# Minibinder against a HigA family antidote protein

The binder covers a largely greasy, aromatic face of the target. Tyrosines and phenylalanines from its helices make up most of this face, and a proline and leucine extend it at one end. Charge is sparse here: a glutamate sits among the tyrosines, and a loop arginine marks another edge. A partner therefore has to fill hydrophobic ground while answering a few polar groups.

The target is a HigA family addiction module antidote protein from Aurantimonadaceae, and the sequence used may be one domain of it. HigA proteins are the antitoxin half of a bacterial toxin-antitoxin pair. All structures and outcomes on this page are computed, not measured: they are what a structure prediction model leads us to expect, and real binding may differ.

Target sequence: MPSFARPIHPGEYLREEYLVPLGLSAGSLARRLSLPRTRIERIVKKEVGISSDTALRLGRYFGTRQQFWTNFQHAYELETGARTLAGELEAITPRSEEQGAA

Starting binder, 85 residues: MSKLEKLEKKYSKIADISLTMFKTKGKLRINAHIDDKGNLFLFRVDPDTVRFIPIGADSKAFEELADILEKLVKELLELIKELEQ

Here is the predicted structure of the unmutated complex.
């Protein structure tokens, strides 16, 4: 694999770059964030994205900039969405390219 | 202000930067998060290795910042080595 072409889910990044090296389980992180265990479990399993509520709590707990986790989630959604929606997006005529009468 | 915070402030003039340092398995690690115009560059810096984790960044954005990112990562490596002496 010559490059990282696959977008990385923010839950995967949270698990691999914070939880694993710090020895934190999803349950223990959830308790520290005052969230249900299942919310963190689903995120790290890549089943759901990171909501703004969860993102703010993660930023406070880990000391990352306030908007890091939301920006990560948005970047992931745009990257995956661009790949999934490519044909549909191509079918949309930008307003600047609209013709009055051809 | 810690040395890590000074580096964060130094490079924050160029991009939105967040540096998080912690110990794992007895060694220091820095997770570096750089956001420039929506391009996310993520680095994991250990005493012996650096891993780049690209998120949503295009190759042009990376090429424009490559020298600055390399300098930042080198300074982070130097910091980790200093702190572990």
């Amino acid at each position: 694999m010559p490059s990282f072409a696959r977008p990385i889910h923010p839950g995967e990044y949270l698990r691999e770059e914070y939880l694993v090296p710090l020895g934190l389980s999803a349950g223990s992180l959830a308790r520290r964030l005052s969230l249900p265990r299942t919310r963190i479990e689903r995120i790290v399993k890549k089943e759901v994205g990171i909501s703004s509520d969860t993102a703010l709590r993660l930023g406070r707990y880990f000391g990352t900039r306030q908007q890091f986790w939301t920006n990560f989630q948005h970047a992931y959604e745009l990257e995956t969405g661009a790949r999934t929606l490519a044909g549909e997006l191509e079918a949309i005529t930008p307003r600047s390219e609209e013709q009055g009468a051809a | 202000m810690s040395k890590l915070e000074k580096l964060e402030k130094k490079y924050s003039k160029i991009a939105d930067i967040s540096l998080t340092m912690f110990k794992t398995k007895g060694k220091l690690r820095i997770n570096a998060h750089i956001d420039d115009k929506g391009n996310l560059f993520l680095f994991r810096v250990d005493p012996d290795t650096v891993r780049f984790i690209p998120i949503g960044a295009d190759s042009k954005a990376f090429e424009e910042l490559a020298d600055i990112l390399e300098k930042l990562v080198k300074e982070l490596l130097e910091l980790i080595k200093e702190l572990e002496q």

The starting binder lays a four-stranded sheet on this face. Its L40 and L42 cover the target's F72, with L42 also reaching Y13 and F68. The binder's F22 and T24 sit on P21, R29 and R44 pair with E17, and D16 pairs with R65. Each candidate below carries one swap against the baseline, meaning the best design so far. The starting binder is the first baseline.

## D35E

Binder position 35 is on strand 2. In the baseline, D35 hydrogen-bonds to the target's N71. The swap keeps the negative charge and lengthens the side chain.

D35E in the binder: likely a better binder than the baseline. E35 is carried forward.

In the model, E35 keeps the bond to N71, adds a salt bridge with the target's R65 and rests against F68. Some other contacts with R65 disappear, namely those from the binder's S12, the backbone of I17 and S18. The likely reason for the gain is reach: the longer acid can meet R65 without giving up N71.

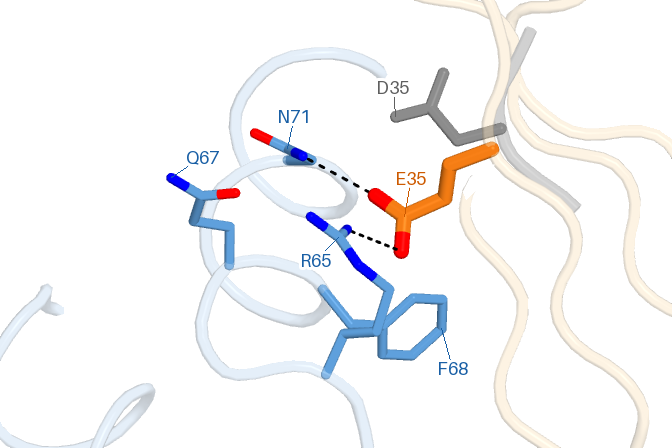
Close-up of D35E, with the old side chain in gray, the new one in orange and the target's R65, Q67, F68 and N71 in blue. Throughout, dashed lines are the polar contacts of just the one model drawn; the text counts only contacts that most of the models share.

## S59E

S59 is on the binder's helix 2, away from the main contact area, and has no steady contact with the target. The swap puts a longer, negatively charged side chain there.

The S59E variant, modelled in complex with the target, is seemingly no different as a binder. The baseline keeps S59.

E59 only grazes the target's F4. A charged group gains little from an aromatic ring it hardly meets, which probably explains the flat result.

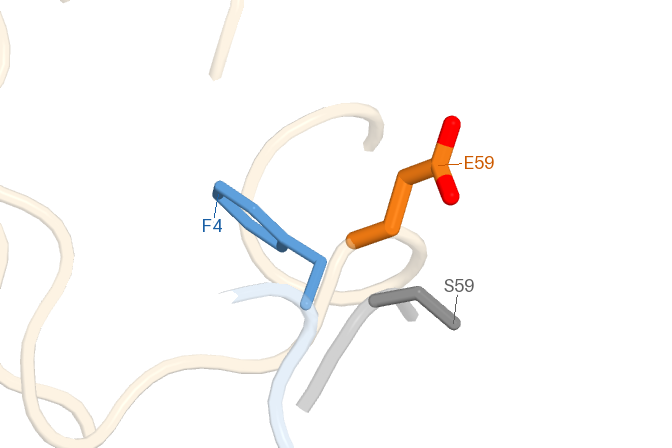
Close-up of S59E with the target's F4.

## R44A

R44 is on strand 3 and forms a salt bridge with the target's E17. Alanine removes both the charge and most of the side chain.

Predicted binding holds steady versus the baseline, which keeps R44.

A44 has only a marginal contact with E17. In the same model, however, the binder's R29 forms a salt bridge with E17. That replacement may be why losing the arginine costs so little.

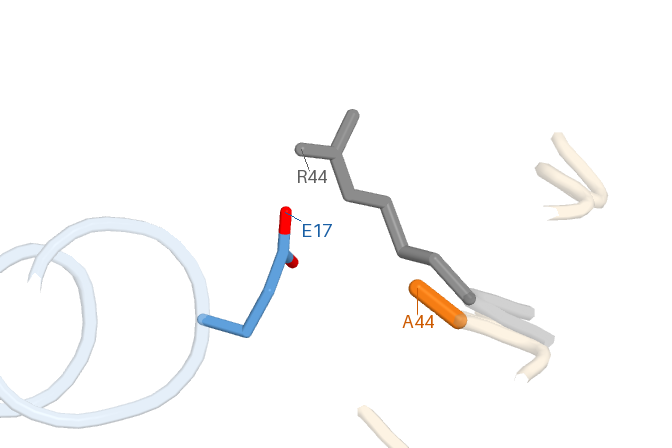
Close-up of R44A with the target's E17.

## L42F

L42 is in the middle of strand 3, packed against the target's Y13, F68 and F72. The swap exchanges a branched aliphatic side chain for a larger aromatic one.

Against the target, L42F is predicted to make for a much worse binder. The baseline keeps L42.

F42 still packs on the same three target residues, so its own contacts don't explain the drop. Changes show up nearby: the binder's S18 leaves T64, T20 loses its hydrogen bond to Y18, and E35 shifts from F68 to N71. One inference is that the bulkier ring is hard to accommodate in a spot that leucine already fills.

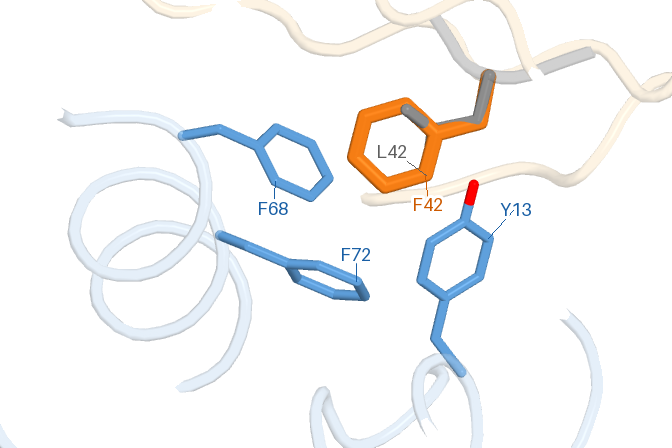
Close-up of L42F with the target's Y13, F68 and F72.

## L40E

L40 is also on strand 3, where it covers the target's F68 and F72. Glutamate replaces this greasy side chain with a charged one.

Predicted call on L40E: it strongly reduces binding. The baseline keeps L40.

The model doesn't settle on a reliable position for E40, so no new contact can be read from it. The likely problem is polarity, since a negative charge is a poor substitute for a hydrophobic side chain facing two phenylalanines.

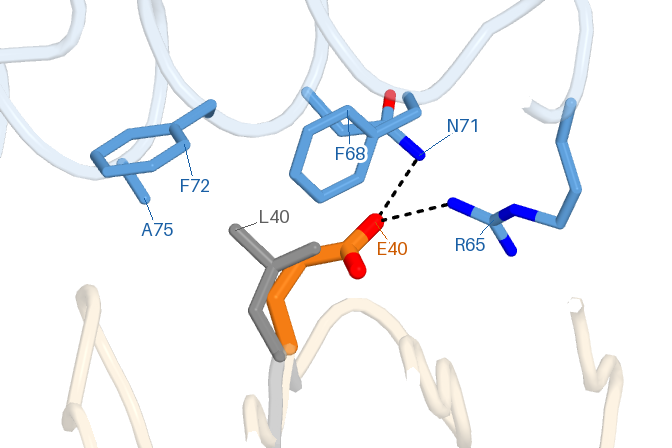
Close-up of L40E with the target's R65, F68, N71, F72 and A75.

## K23I

K23 is on strand 1, between F22 and T24, and makes only slight contact with the target's P21. Isoleucine takes away the positive charge and adds a hydrophobic, branched side chain.

K23I in the binder: likely a poorer binder than the baseline, which keeps K23.

I23 touches P21 as lightly as the lysine did, and the binder's T20 now packs on Y18. Nothing in these contacts accounts for the loss.

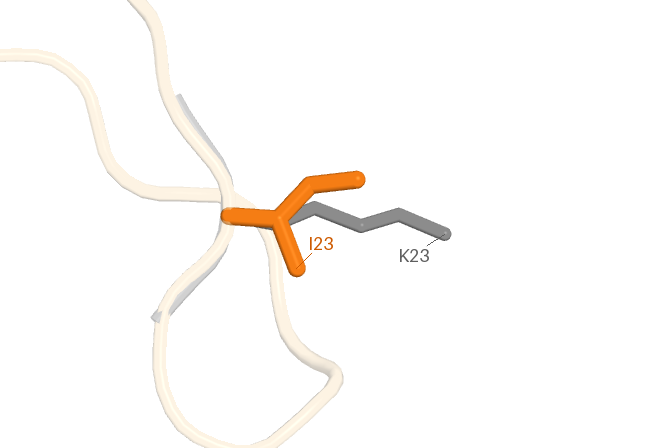
Close-up of K23I, where no target residue is close enough to be drawn.

## F22M

F22 is on strand 1 and packs against the target's P21 and L22. Methionine is also hydrophobic, but it is flexible and has no ring.

The F22M variant, modelled in complex with the target, is seemingly a far weaker binder. The baseline keeps F22.

M22 still covers P21 and L22 and even reaches Y18. The binder's R29 and R44 both engage E17, while T20 trades its hydrogen bond to Y18 for packing. More contact, then, doesn't bring a better prediction. The loss of a rigid aromatic ring is a plausible cause, though the contacts don't prove it.

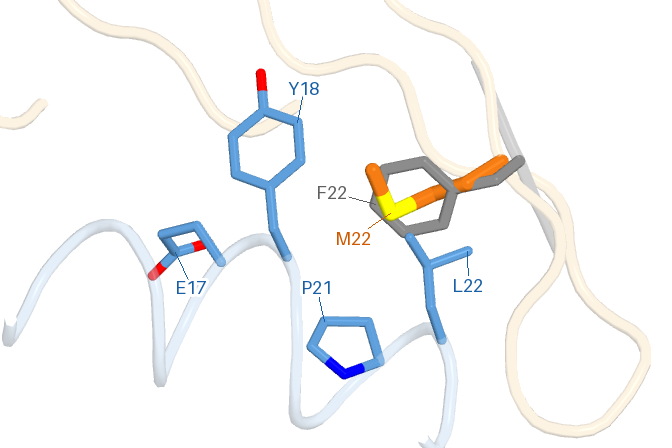
Close-up of F22M with the target's E17, Y18, P21 and L22.

## T24L

T24 is on strand 1, where it packs on the target's P21 and its side chain hydrogen-bonds to the P21 backbone. Leucine is larger and purely hydrophobic.

Predicted binding deteriorates sharply versus the baseline, which keeps T24.

L24 still packs on P21 but can't form the hydrogen bond. Around it, the binder's F22 moves from P21 to Y18, N31 stops packing on Y18, and T20 loses its bond there. The missing polar contact is the likeliest local cause.

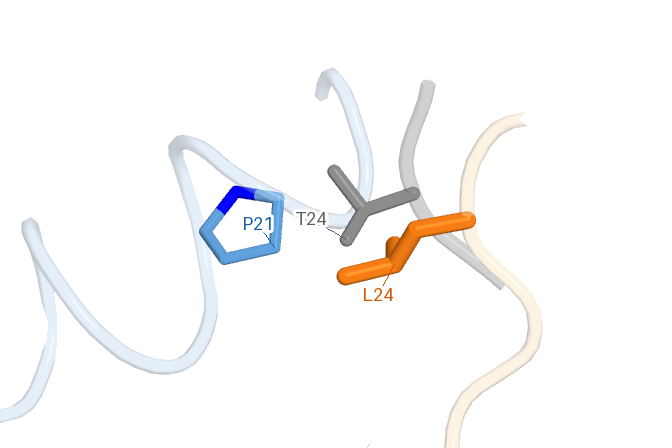
Close-up of T24L with the target's P21.

## R29M

R29 is on strand 2, next to the target's E17 and P21. In the current baseline it makes only light contact with either. Methionine keeps a fairly long side chain but drops the charge.

Against the target, R29M is predicted to make for a much worse binder. The baseline keeps R29.

M29 packs on P21, and the binder's R51 now forms a salt bridge with E17. Meanwhile S18 leaves T64, T20 loses its hydrogen bond to Y18, and F22 shifts from P21 to Y18. Losing a positive charge close to E17 may be part of the cost, even with R51 stepping in.

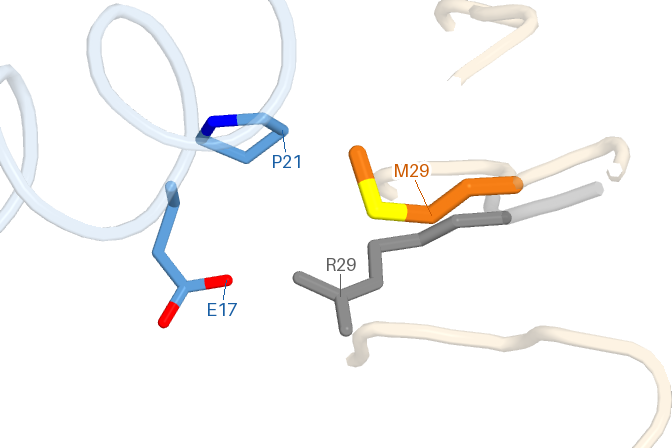
Close-up of R29M with the target's E17 and P21.

## R44T

This candidate returns to strand 3, where R44 holds its salt bridge with the target's E17. Threonine is shorter and uncharged but still polar.

Predicted call on R44T: it does nothing to binding. The baseline keeps R44.

T44 hydrogen-bonds to E17 in place of the salt bridge. The binder's R29 also packs on P21, while I53 no longer packs on E17. Together with R44A, this suggests that the arginine's charge is dispensable at position 44.

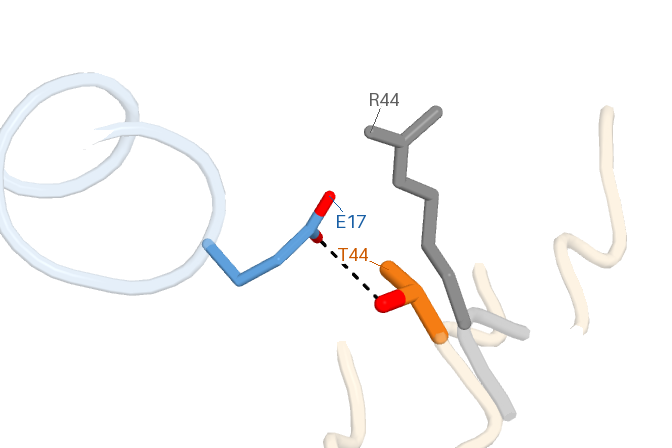
Close-up of R44T with the target's E17.

## R29N

Position 29 again, where R29 lies lightly against the target's E17 and P21. Asparagine is polar, but shorter than arginine and neutral.

R29N in the binder: likely a poorer binder than the baseline, which keeps R29.

N29 has no steady contact with the target, and the binder's R51 again pairs with E17. Both swaps tried here remove the positive charge and both are predicted to hurt, which fits a useful role for that charge.

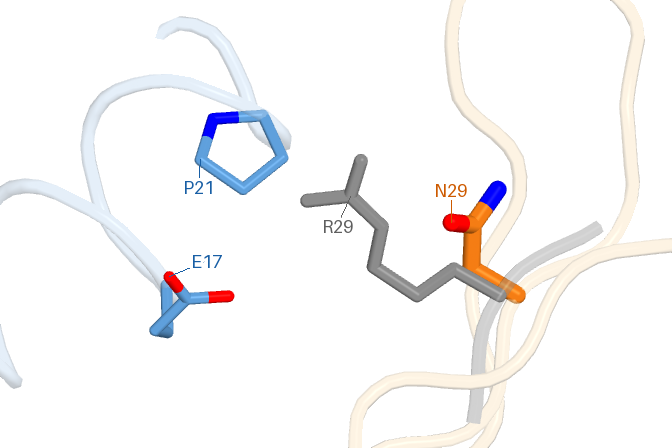
Close-up of R29N with the target's E17 and P21.

## T24Q

Back on strand 1, T24 packs on the target's P21 and hydrogen-bonds to its backbone. Glutamine is polar too, but longer.

The T24Q variant, modelled in complex with the target, is seemingly a far weaker binder. The baseline keeps T24.

Q24 packs on P21, but its hydrogen bond goes to the backbone of V20 instead. R29 gains a salt bridge with E17, while the binder's S18, T20 and I53 each lose a contact. Polarity alone seems not to be enough here; the extra length probably matters.

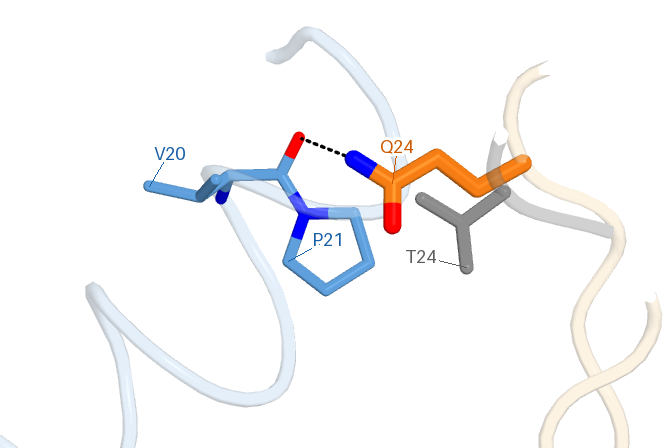
Close-up of T24Q with the target's V20 and P21.

## T24D

The same threonine is replaced once more, this time by aspartate, which is compact but negatively charged.

Predicted binding deteriorates versus the baseline, which keeps T24.

D24 packs on P21 without the hydrogen bond to its backbone. The binder's R29 pairs with E17 and packs on P21, yet the prediction still falls. Leucine, glutamine and aspartate all lose threonine's bond to P21, which is the simplest shared explanation.

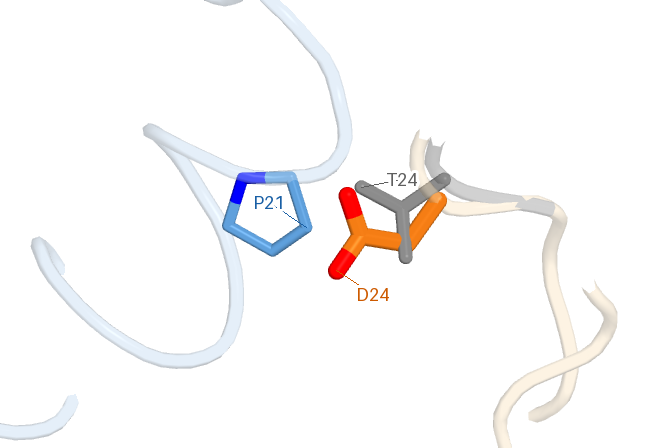
Close-up of T24D with the target's P21.

## T20V

T20 is on strand 1 and hydrogen-bonds to the target's Y18. Valine has nearly the same size and shape but swaps the hydroxyl for a methyl group.

Against the target, T20V is predicted to make for a better binder. V20 is carried forward alongside E35.

V20 packs on the target's Y18 and F62. Elsewhere, the binder's S18 hydrogen-bonds to the backbone of R65, F22 reaches Y18, and H33 packs on T64 rather than Y18. The likely reason is that a hydrophobic side chain suits two aromatic neighbors better than a single hydrogen bond does.

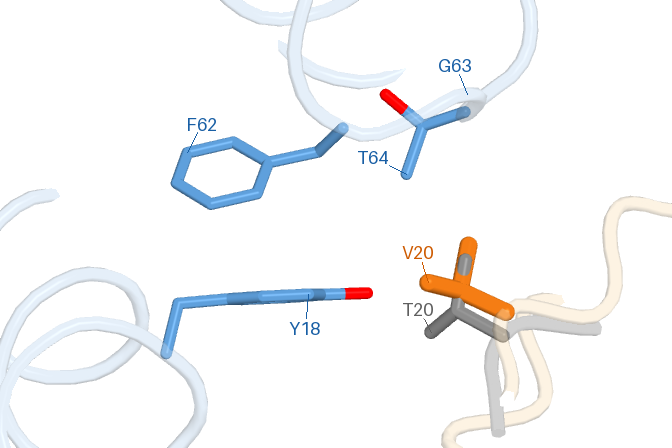
Close-up of T20V with the target's Y18, F62, G63 and T64.

## S59E on the V20 baseline

The helix 2 swap is repeated now that the baseline carries both E35 and V20. S59 still has no steady contact with the target.

Predicted call on S59E: it again does nothing to binding. The baseline keeps S59.

E59 brushes the target's S3 and F4 without settling on either. As before, a site this far out probably has little to offer a single side chain.

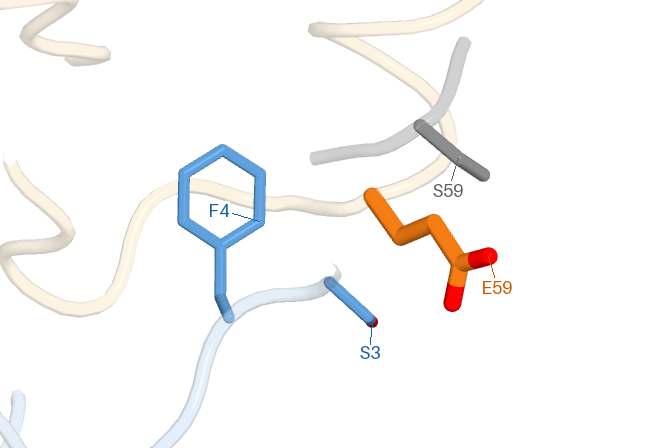
Close-up of S59E on the V20 baseline, with the target's S3 and F4.

## I17V

I17 is on strand 1, between D16 and S18, and makes marginal contact with the target's R65. Valine is the same kind of side chain, slightly smaller.

I17V in the binder: likely on par with the baseline, which keeps I17.

V17 makes the same faint contact with R65. So small a change in size, at a residue that contributes little to the interface, would be expected to pass unnoticed.

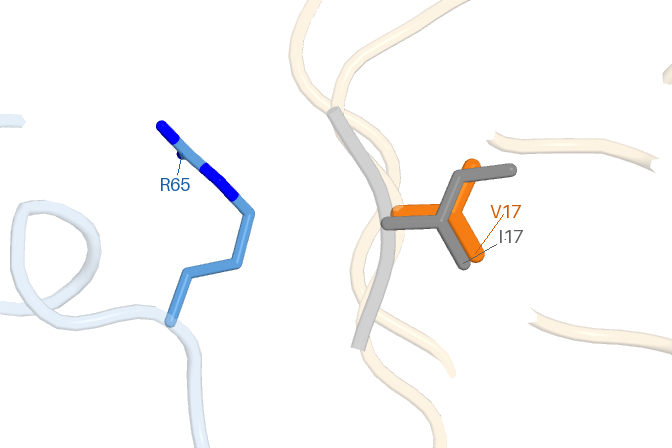
Close-up of I17V with the target's R65.

## E35P

E35 on strand 2 holds a salt bridge with the target's R65, a hydrogen bond to N71 and packing on F68. Proline is rigid and uncharged.

The E35P variant, modelled in complex with the target, is seemingly a weaker binder. The baseline keeps E35.

P35 has no steady contact with the target. The backbone of the binder's I17 now hydrogen-bonds to R65, while S18 loses its bond to the R65 backbone. Proline can't replace the acid's charge, which is probably much of the loss.

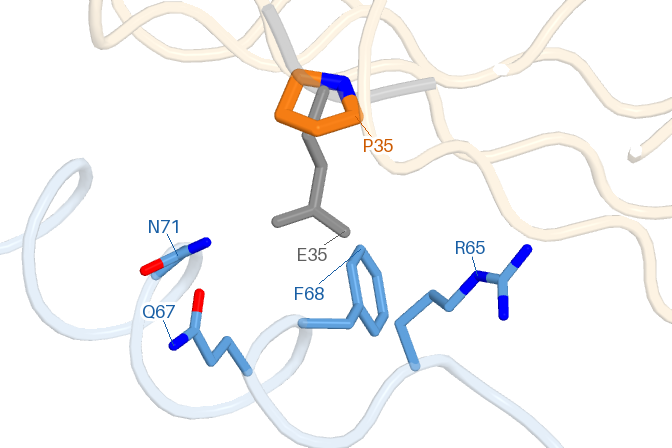
Close-up of E35P with the target's R65, Q67, F68 and N71.

## The resulting design

The overall best is the starting binder with D35E and T20V, and it is predicted to be a far better binder than the start.

Final binder: MSKLEKLEKKYSKIADISLVMFKTKGKLRINAHIEDKGNLFLFRVDPDTVRFIPIGADSKAFEELADILEKLVKELLELIKELEQ

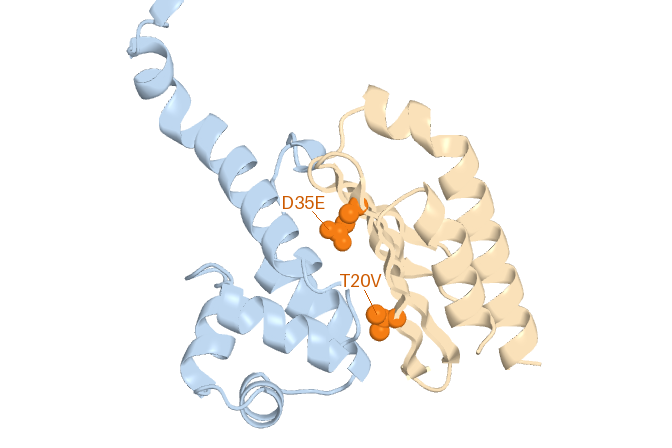
The whole final complex, with the target in pale blue, the binder in pale orange and the side chains that differ from the start as orange spheres.

## What this target wants from a binder

The predictions favor a hydrophobic center with well-chosen polar contacts around it. In the binder, L40 and L42 cover the target's F68 and F72, and leucine is the best residue tried at both. A charge at 40 and a larger ring at 42 are each predicted to be very costly. F22 should stay aromatic over P21 and L22, as far as one methionine swap can show.

At position 20, next to Y18 and F62, a small hydrophobic side chain is favored over threonine. Position 24 asks for the opposite: threonine, compact and polar, outdoes leucine, glutamine and aspartate against P21.

The charged contacts are not equally valuable. An acid at 35 is worth keeping, and glutamate, which meets both R65 and N71, is favored over aspartate. Arginine at 29 also looks worth keeping near E17, although its contacts there are light. Arginine at 44 seems replaceable, despite its salt bridge with the same glutamate.

Positions 17 and 59 tolerate the swaps tried but offer no predicted gain. K23 is best left alone, for reasons the contacts don't reveal. The broader lesson is to judge a swap by whether it suits its neighbors, not by how many new contacts appear: several candidates here gain contacts and are still predicted to bind less well.